# Designing a minibinder against a DUF7793 domain

The site on this DUF7793 domain-containing protein from Marivirga atlantica posed a mixed chemical problem. Its helices displayed nonpolar side chains alongside arginine, lysine and asparagine, so a binder had to cover an oily surface without stranding charged or hydrogen-bonding groups. All effects on binding described here came from scoring predicted structures, so neither structures nor outcomes were measured.

Target sequence: MMNKTKLAKFFYPNERILVGTISDIEVNQQLLKDYLIELLNMLRTSESPLILINDISMARPLNAEQRLMVGEFIKKYKDDIEHSLQAMAYVVPNPSMQIVLENIFRVKSPPIHYELFTKYEEALSWCQNQMLSNNISF

Starting binder: DELEILEEAFDELIEQIENSDDKDEEVLDAAKDLKDAADEPDDLEEFMEIAEEKAGENPAPQALQWYKDALYDKLFGDDDDFFN

Folding the sequences together gives this model.
């Protein structure tokens, strides 16, 4: 039973783009930890840098301890993340939430080329253009 | 001082949301509540505790908790520029 419940579903629209879709379920420490480890493993085992679509449009809120876990994970694995990702797209629920995330990123800028979207199809199109426009792996 | 920086940041956020075409009133109201919460405490640490309590009363604004966390980290000199 436990092994069937995951915080996120992952799939590859093509060999260079990874999509992580966060489920609309209550988050607990184990679900969040398992998700972060799975994402890291996918980044580490890729033969070339990936373009990530992080679809958080259905994600439920994290509490303070969970937000801390995410922050500490990013700090700990910063080098892995920076070398494994060419670009990131975020899919968010609505324009107001897009504005909030834009302000977050202004204060704490991702080191990775990124963009925010309210629709998955727009994020996918942008990611495909990133593959074409620069041919840069790292 | 630090509370004034936070309050101004929330003022700018509120203005941006108010000026958007498809504003989410729950997000807007929560941002205003957090801005108003900055008036009571004398220091940043007290504000952070009050803000988390208010989020528990109105869970829709949890993304605003991420924003206040980022502002807090910047004020204490944390140079981590990457968020998930």
């Amino acid at each position: 039973m436990m092994n069937k419940t995951k915080l996120a579903k992952f799939f590859y629209p093509n060999e260079r783009i990874l999509v992580g879709t966060i489920s609309d379920i209550e988050v607990n420490q184990q679900l969040l930890k398992d998700y972060l480890i799975e994402l890291l493993n996918m980044l580490r085992t890729s033969e070339s840098p990936l373009i990530l679509i992080n679809d958080i449009s259905m994600a439920r809120p994290l509490n303070a301890e969970q937000r801390l876990m995410v922050g500490e994970f990013i700090k700990k694995y910063k080098d892995d993340i920076e070398h494994s990702l060419q670009a990131m797209a975020y899919v968010v629920p609505n324009p107001s939430m897009q504005i909030v995330l834009e302000n977050i990123f202004r204060v704490k800028s991702p080191p990775i080329h990124y963009e925010l979207f309210t629709k998955y199809e727009e994020a996918l199109s942008w990611c495909q253009n990133q593959m074409l426009s620069n041919n840069i792996s790292f | 001082d630090e509370l004034e920086i936070l309050e101004e940041a929330f003022d700018e956020l509120i203005e941006q949301i108010e000026n958007s075409d498809d504003k989410d009133e729950e997000v807007l109201d929560a941002a205003k509540d957090l801005k108003d919460a900055a008036d009571e405490p004398d220091d940043l640490e007290e504000f952070m505790e009050i803000a988390e309590e208010k989020a528990g009363e109105n869970p829709a604004p949890q993304a605003l908790q991420w924003y206040k966390d980022a502002l807090y980290d910047k004020l204490f000199g944390d140079d981590d520029d990457f968020f998930n």

The 84-residue binder approached mainly through helix 1, helix 4 and its C-terminal tail. Each round mutated the parent, meaning the best binder so far, and was judged against it.

## Helix 4 and the surrounding contacts

Round 1 introduced Asp69Phe and Phe83His. In helix 4, Asp69 had formed a salt bridge with target Arg67, while Phe83 in the tail grazed target Ile74. The variant was far inferior by the score. The pose shifted, leaving Phe69 against target Ala64 and His83 without a steady partner. Binder Glu52 also lost its salt bridge, so depriving the arginine of its acidic partners was a plausible cause.

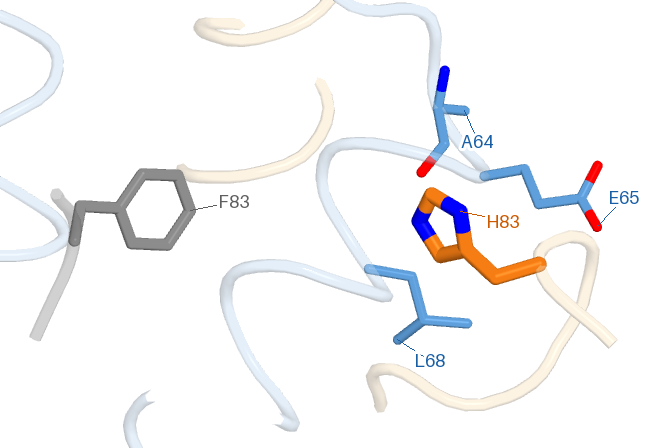
Phe83His near target Ala64, Glu65 and Leu68, with the old binder laid onto the new pose (old side chain gray, new orange, target residues blue). Dashes in these pictures mark polar contacts in a single prediction; the text follows the consensus of the predictions, so the two can differ.

Round 2 combined Leu13Trp, Lys68Asp and Asn84Ser. Leu13 in helix 1 had packed on target Ile99, Val100 and Asn103, Lys68 lay near the like charge of target Arg67, and terminal Asn84 brushed target Ile74 and Tyr90. By the score, the result was greatly inferior. No reliable pose emerged. Tryptophan may have been too bulky, masking any benefit of reversing the charge.

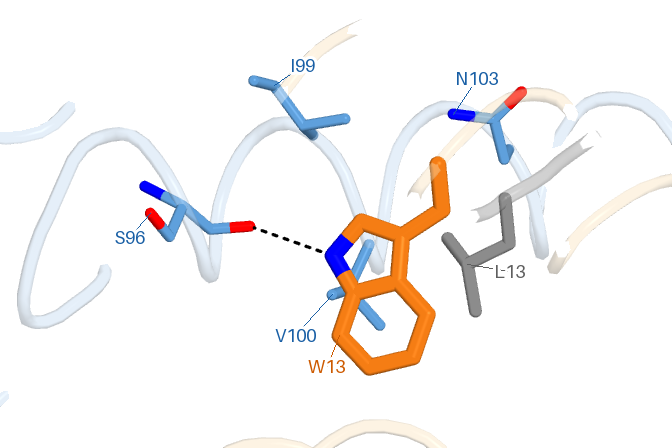
Leu13Trp beside target Ile99, Val100 and Asn103.

Round 3 altered helix 4 with Ala63Val, Tyr67Phe and Leu71Phe. Ala63 had rested on target Met97 and Val100, Tyr67 on target Asn103 and Ile104, and Leu71 lightly on target Val107. This design proved much inferior by the score, and the model could not place it confidently. Crowding at 63 or 71 was one possible explanation.

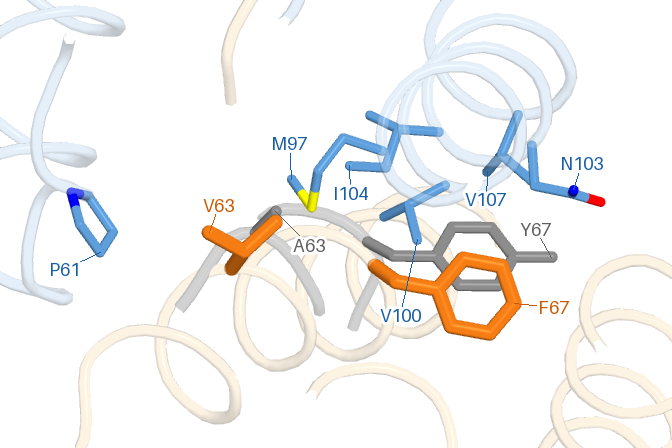
Ala63Val and Tyr67Phe among target Met97, Val100, Asn103 and Ile104.

Round 4 paired Asp24Asn with Tyr67Leu. Asp24, in the loop after helix 1, had hydrogen-bonded to target Asn94 and, through a backbone bond, to target Ser96; Tyr67 covered target Asn103 and Ile104. The score rated the pair far inferior, and the pose was again uncertain. Losing either the carboxylate or the broad aromatic ring could have contributed.

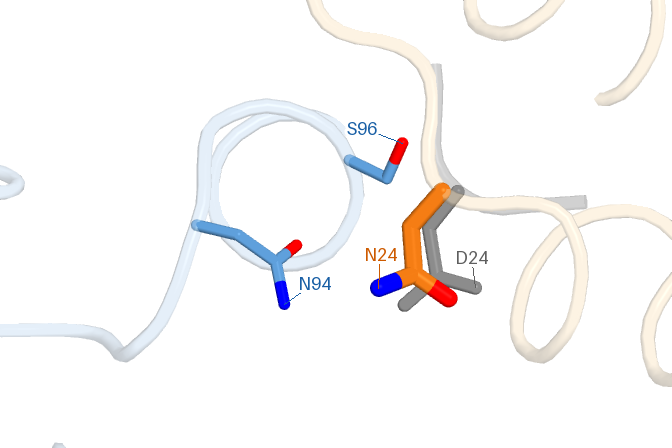
Asp24Asn beside target Asn94 and Ser96.

## Helix 1 and the loops

Round 5 brought Gln16Met, Lys74Leu and Asp80Pro. Gln16 had touched target Ile99 and hydrogen-bonded to target Asn103, Lys74 lay on target Val107, and Asp80 on target Lys75. The variant was inferior by a wide margin in the score, with no dependable pose. Methionine could not reproduce the amide's hydrogen bond and proline may have constrained the tail, but these effects were inseparable.

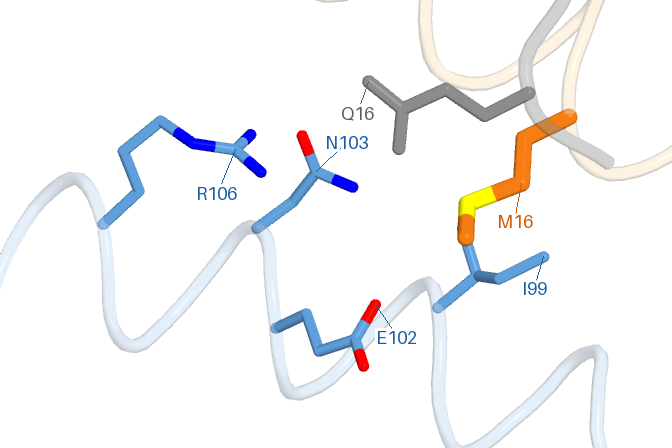
Gln16Met near target Ile99, Asn103 and Arg106, with the variant laid onto the earlier design's pose.

Round 6 tested Ile17Leu and Lys23Pro. Ile17 in helix 1 had packed on target Ile99, and Lys23 in the following loop skimmed target Ser96. The design was superior by the score and became the parent. Leu17 reached both Ser96 and Ile99, while binder Leu13 and Gln16 withdrew from Ile99. Pro23 still only skimmed Ser96. Leucine's shape and helix preference, or proline's stiffening of the loop, may have helped.

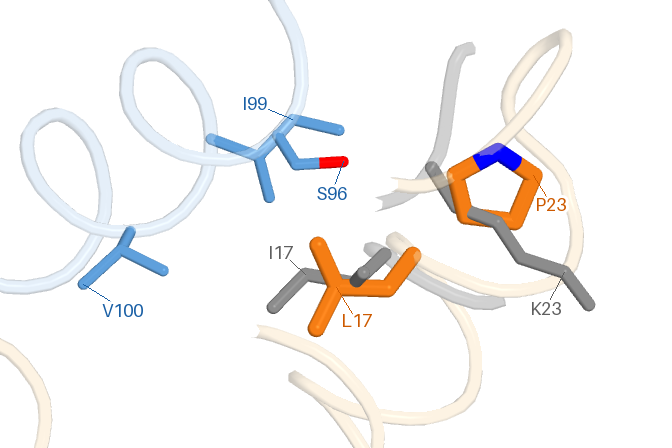
Ile17Leu and Lys23Pro near target Ser96, Ile99 and Val100.

## Helix 4 around target Arg67

Round 7 combined Asp24Asn with Gln62Ala. Asp24 still bonded to target Asn94 and Ser96, while Gln62 in helix 4 touched target Pro61 and hydrogen-bonded to target Arg67. By the score, this was inferior. Asn24 kept only the bond to Ser96, and Ala62 only the contact with Pro61. The lost hydrogen bonds probably accounted for the decline.

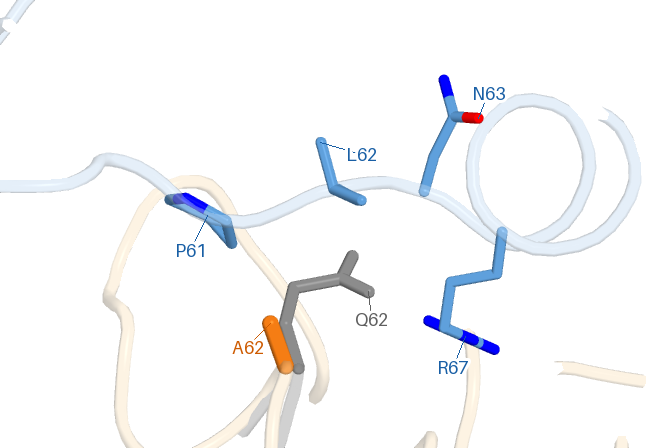
Gln62Ala beside target Pro61, Leu62 and Arg67.

Round 8 made Ala63Ser and Gln65Gly. In this parent, Ala63 sat on target Met97 and Gln65 hardly reached target Arg67. The score placed the variant as inferior. Ser63 met target Val100 instead, binder Gln62 lost its bond to Arg67, and binder Phe82 left target Phe105. Gly65 made little contact and may have loosened the helix.

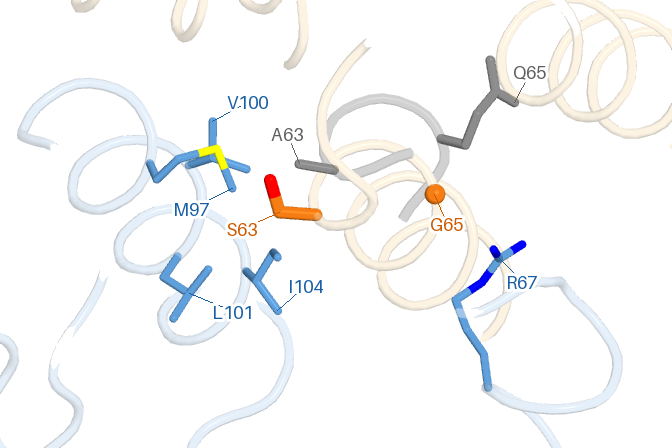
Ala63Ser and Gln65Gly near target Arg67, Met97 and Val100.

Round 9 introduced Gln65Phe and Ala70Ile. Gln65 had grazed target Arg67, and Ala70 lay against target Val107 and Lys108. The outcome was far inferior by the score. Phe65 packed on Arg67 and Ile70 kept alanine's partners, but the Gln62 hydrogen bond and binder Asp73's salt bridge to Lys108 disappeared. The added bulk seemed to disturb neighboring polar pairs.

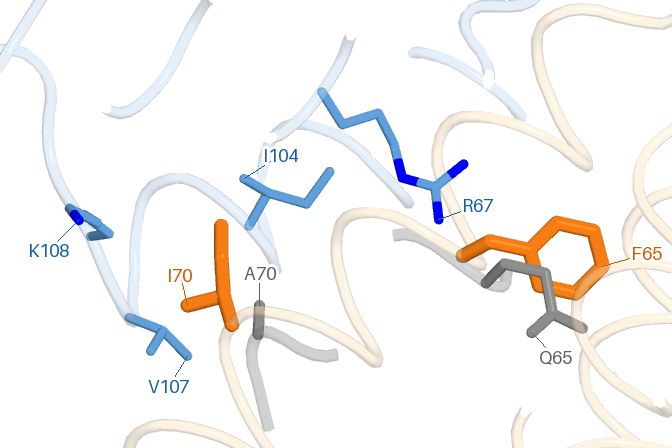
Ala70Ile and Gln65Phe near target Arg67, Val107 and Lys108.

Round 10 joined Ala63Ser, Tyr67Phe and Leu75Ile. Ala63 had contacted target Met97 and Tyr67 target Asn103 and Ile104, whereas Leu75 had no steady target partner. By the score, the combination was markedly inferior. Ser63 added target Val100, Phe67 retained tyrosine's contacts, and Ile75 stayed off the target. Binder Gln65 replaced Gln62 in bonding to target Arg67. Such modest changes did not explain so large a fall.

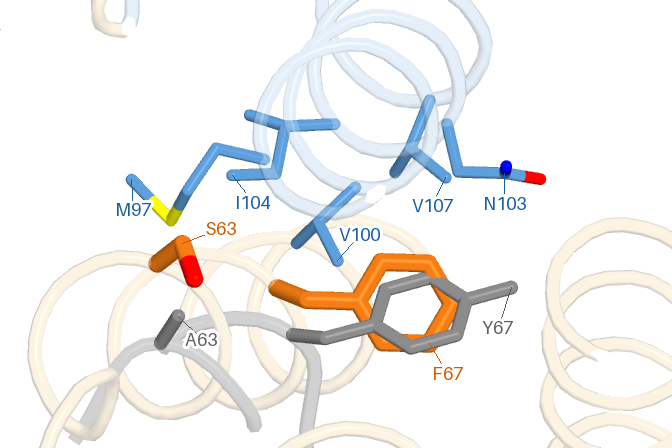
Tyr67Phe and Ala63Ser near target Met97, Val100, Asn103 and Ile104.

## Helix 1 and the rim of the interface

Round 11 tried Leu13Phe and Pro23Arg. Leu13 had packed on target Val100, and Pro23 brushed target Ser96. The score judged this variant far inferior. Phe13 spread across target Ile99, Val100 and Asn103, while Arg23 remained peripheral. Despite some new contacts, binder Asp24 and Gln62 lost hydrogen bonds and binder Val27 left target Met97. The larger ring may have displaced the binder, or the loop may have missed its proline.

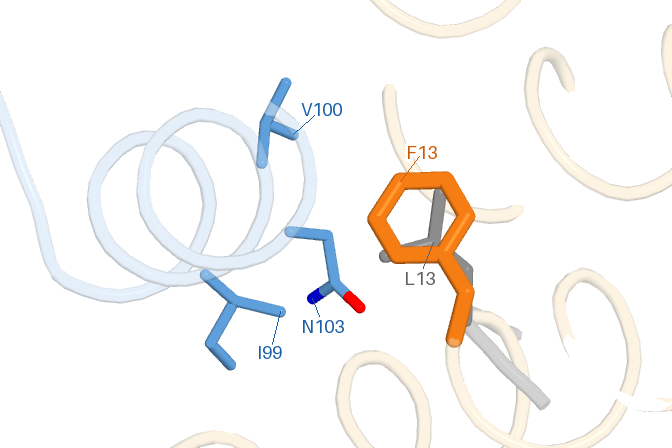
Leu13Phe against target Ile99, Val100 and Asn103.

Round 12 combined Leu17Phe, Gln62Leu and Asp81Glu. Leu17 had covered target Ser96 and Ile99, Gln62 engaged target Pro61 and Arg67, and Asp81 grazed target Lys75 and Lys108. The design came out much inferior by the score. Phe17 reached target Val100 as binder Leu13 lost it, Leu62 traded the arginine bond for packing on target Leu62, and Glu81 made a backbone hydrogen bond to Lys108. The extra packing apparently did not repay what was displaced.

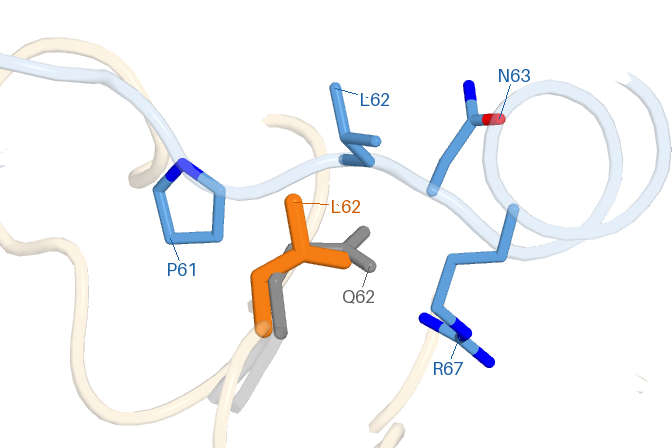
Gln62Leu beside target Pro61, Leu62 and Arg67.

## The aromatic contacts and the tail

Round 13 introduced Trp66Tyr, Phe82Asp and Asn84Asp. Trp66 in helix 4 had packed on target Arg67, Leu101, Ile104 and Phe105. Phe82 nestled among target Ile74, Phe105 and the Lys108 to Pro111 loop, and Asn84 brushed target Leu68 and Lys108. By the score, the variant was inferior. Tyr66 kept only Arg67, and neither aspartate held a steady contact. Uncovering nonpolar surface was the likely cost.

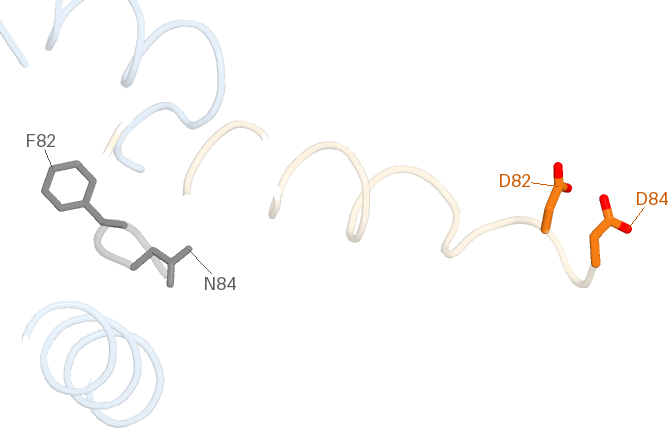
Phe82Asp and Asn84Asp, with the old binder laid onto the new pose and no target residue close enough to draw.

## Helices 1 and 4 and their neighbors

Round 14 paired Leu17Tyr with Ser20Val. Leu17 had lain on target Ser96 and Ile99, and Ser20 in the adjacent loop only just reached Ile99. This pair was greatly inferior by the score and yielded no trustworthy pose. Together with round 12, it suggested that position 17 had little room for a ring, though neither round isolated that change.

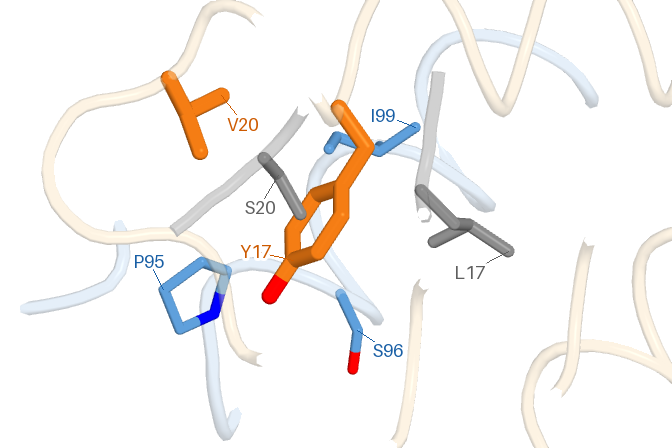
Leu17Tyr and Ser20Val near target Pro95, Ser96 and Ile99.

Round 15 made Leu13Phe, Glu57Leu and Asp73Gly. Leu13 had touched target Val100, Glu57 in helix 3 sat near the binder's own Glu26, and Asp73 formed a salt bridge with target Lys108. The score marked the result as far inferior. Leu57 and Gly73 made no steady target contact. Phe13 spread as in round 11, and the same hydrogen bonds vanished, casting suspicion on the ring as well as the missing salt bridge.

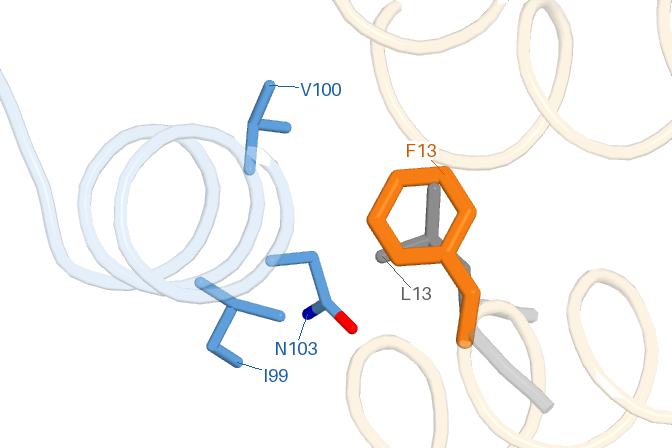
Leu13Phe beside target Ile99, Val100 and Asn103.

Round 16 combined Ala63Ser, Tyr67Phe and Phe76Lys. Ala63 had rested on target Met97 and Tyr67 on target Asn103 and Ile104, while Phe76 in helix 4 had no steady target contact. By the score, the variant was superior, and it replaced the parent. Ser63 and Phe67 kept those partners, and Lys76 stayed off the target. Binder Leu13 regained target Ile99 and Asn103, although Asp24 lost target Asn94 and Val27 lost its packing. Round 10 had shared the first two mutations, so the difference lay in keeping Leu75, adding Lys76, or both, perhaps through effects on the binder's own fold.

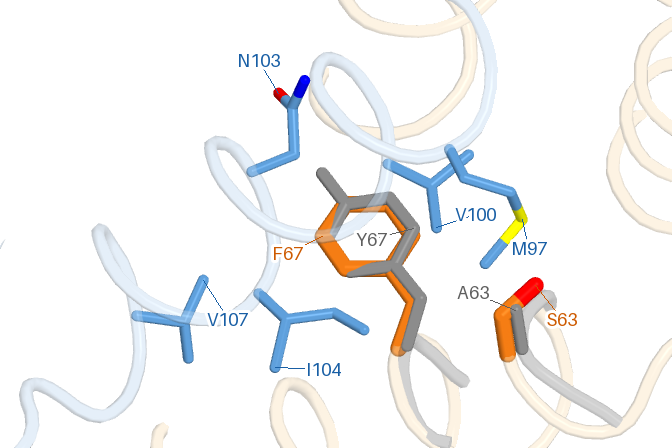
Tyr67Phe and Ala63Ser among target Met97, Val100, Asn103 and Ile104.

## What the target asked of a binder

The best design carried Ile17Leu, Lys23Pro, Ala63Ser, Tyr67Phe and Phe76Lys. It was far superior to the start by the score, with a confidently predicted interface.

Final binder: DELEILEEAFDELIEQLENSDDPDEEVLDAAKDLKDAADEPDDLEEFMEIAEEKAGENPAPQSLQWFKDALYDKLKGDDDDFFN

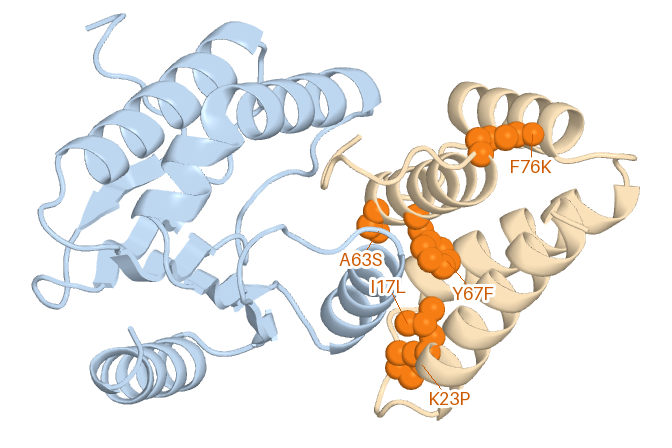
The final complex, with the target pale blue, the binder pale orange and side chains differing from the start as orange spheres.

The predictions favored leucines at binder positions 13 and 17 over the target's Ile99 and Val100 patch, and a small residue at 63 against target Met97. They favored aromatic side chains elsewhere: Trp66 on target Leu101, Ile104 and Phe105, a ring at 67 on target Asn103 and Ile104, and Phe82 against the target's Pro110 loop. Around this core, the preferred designs paired Gln62 and Asp69 with target Arg67, Asp73 with target Lys108, and Gln16 with target Asn103.

Since mutations always came in groups, the warnings remained inferences. The predictions disfavored rings at 13 and 17, added bulk at 65 and 70, glycine within helix 4, and removal of the partners of the target's positive charges. More contact did not by itself mean better predicted binding.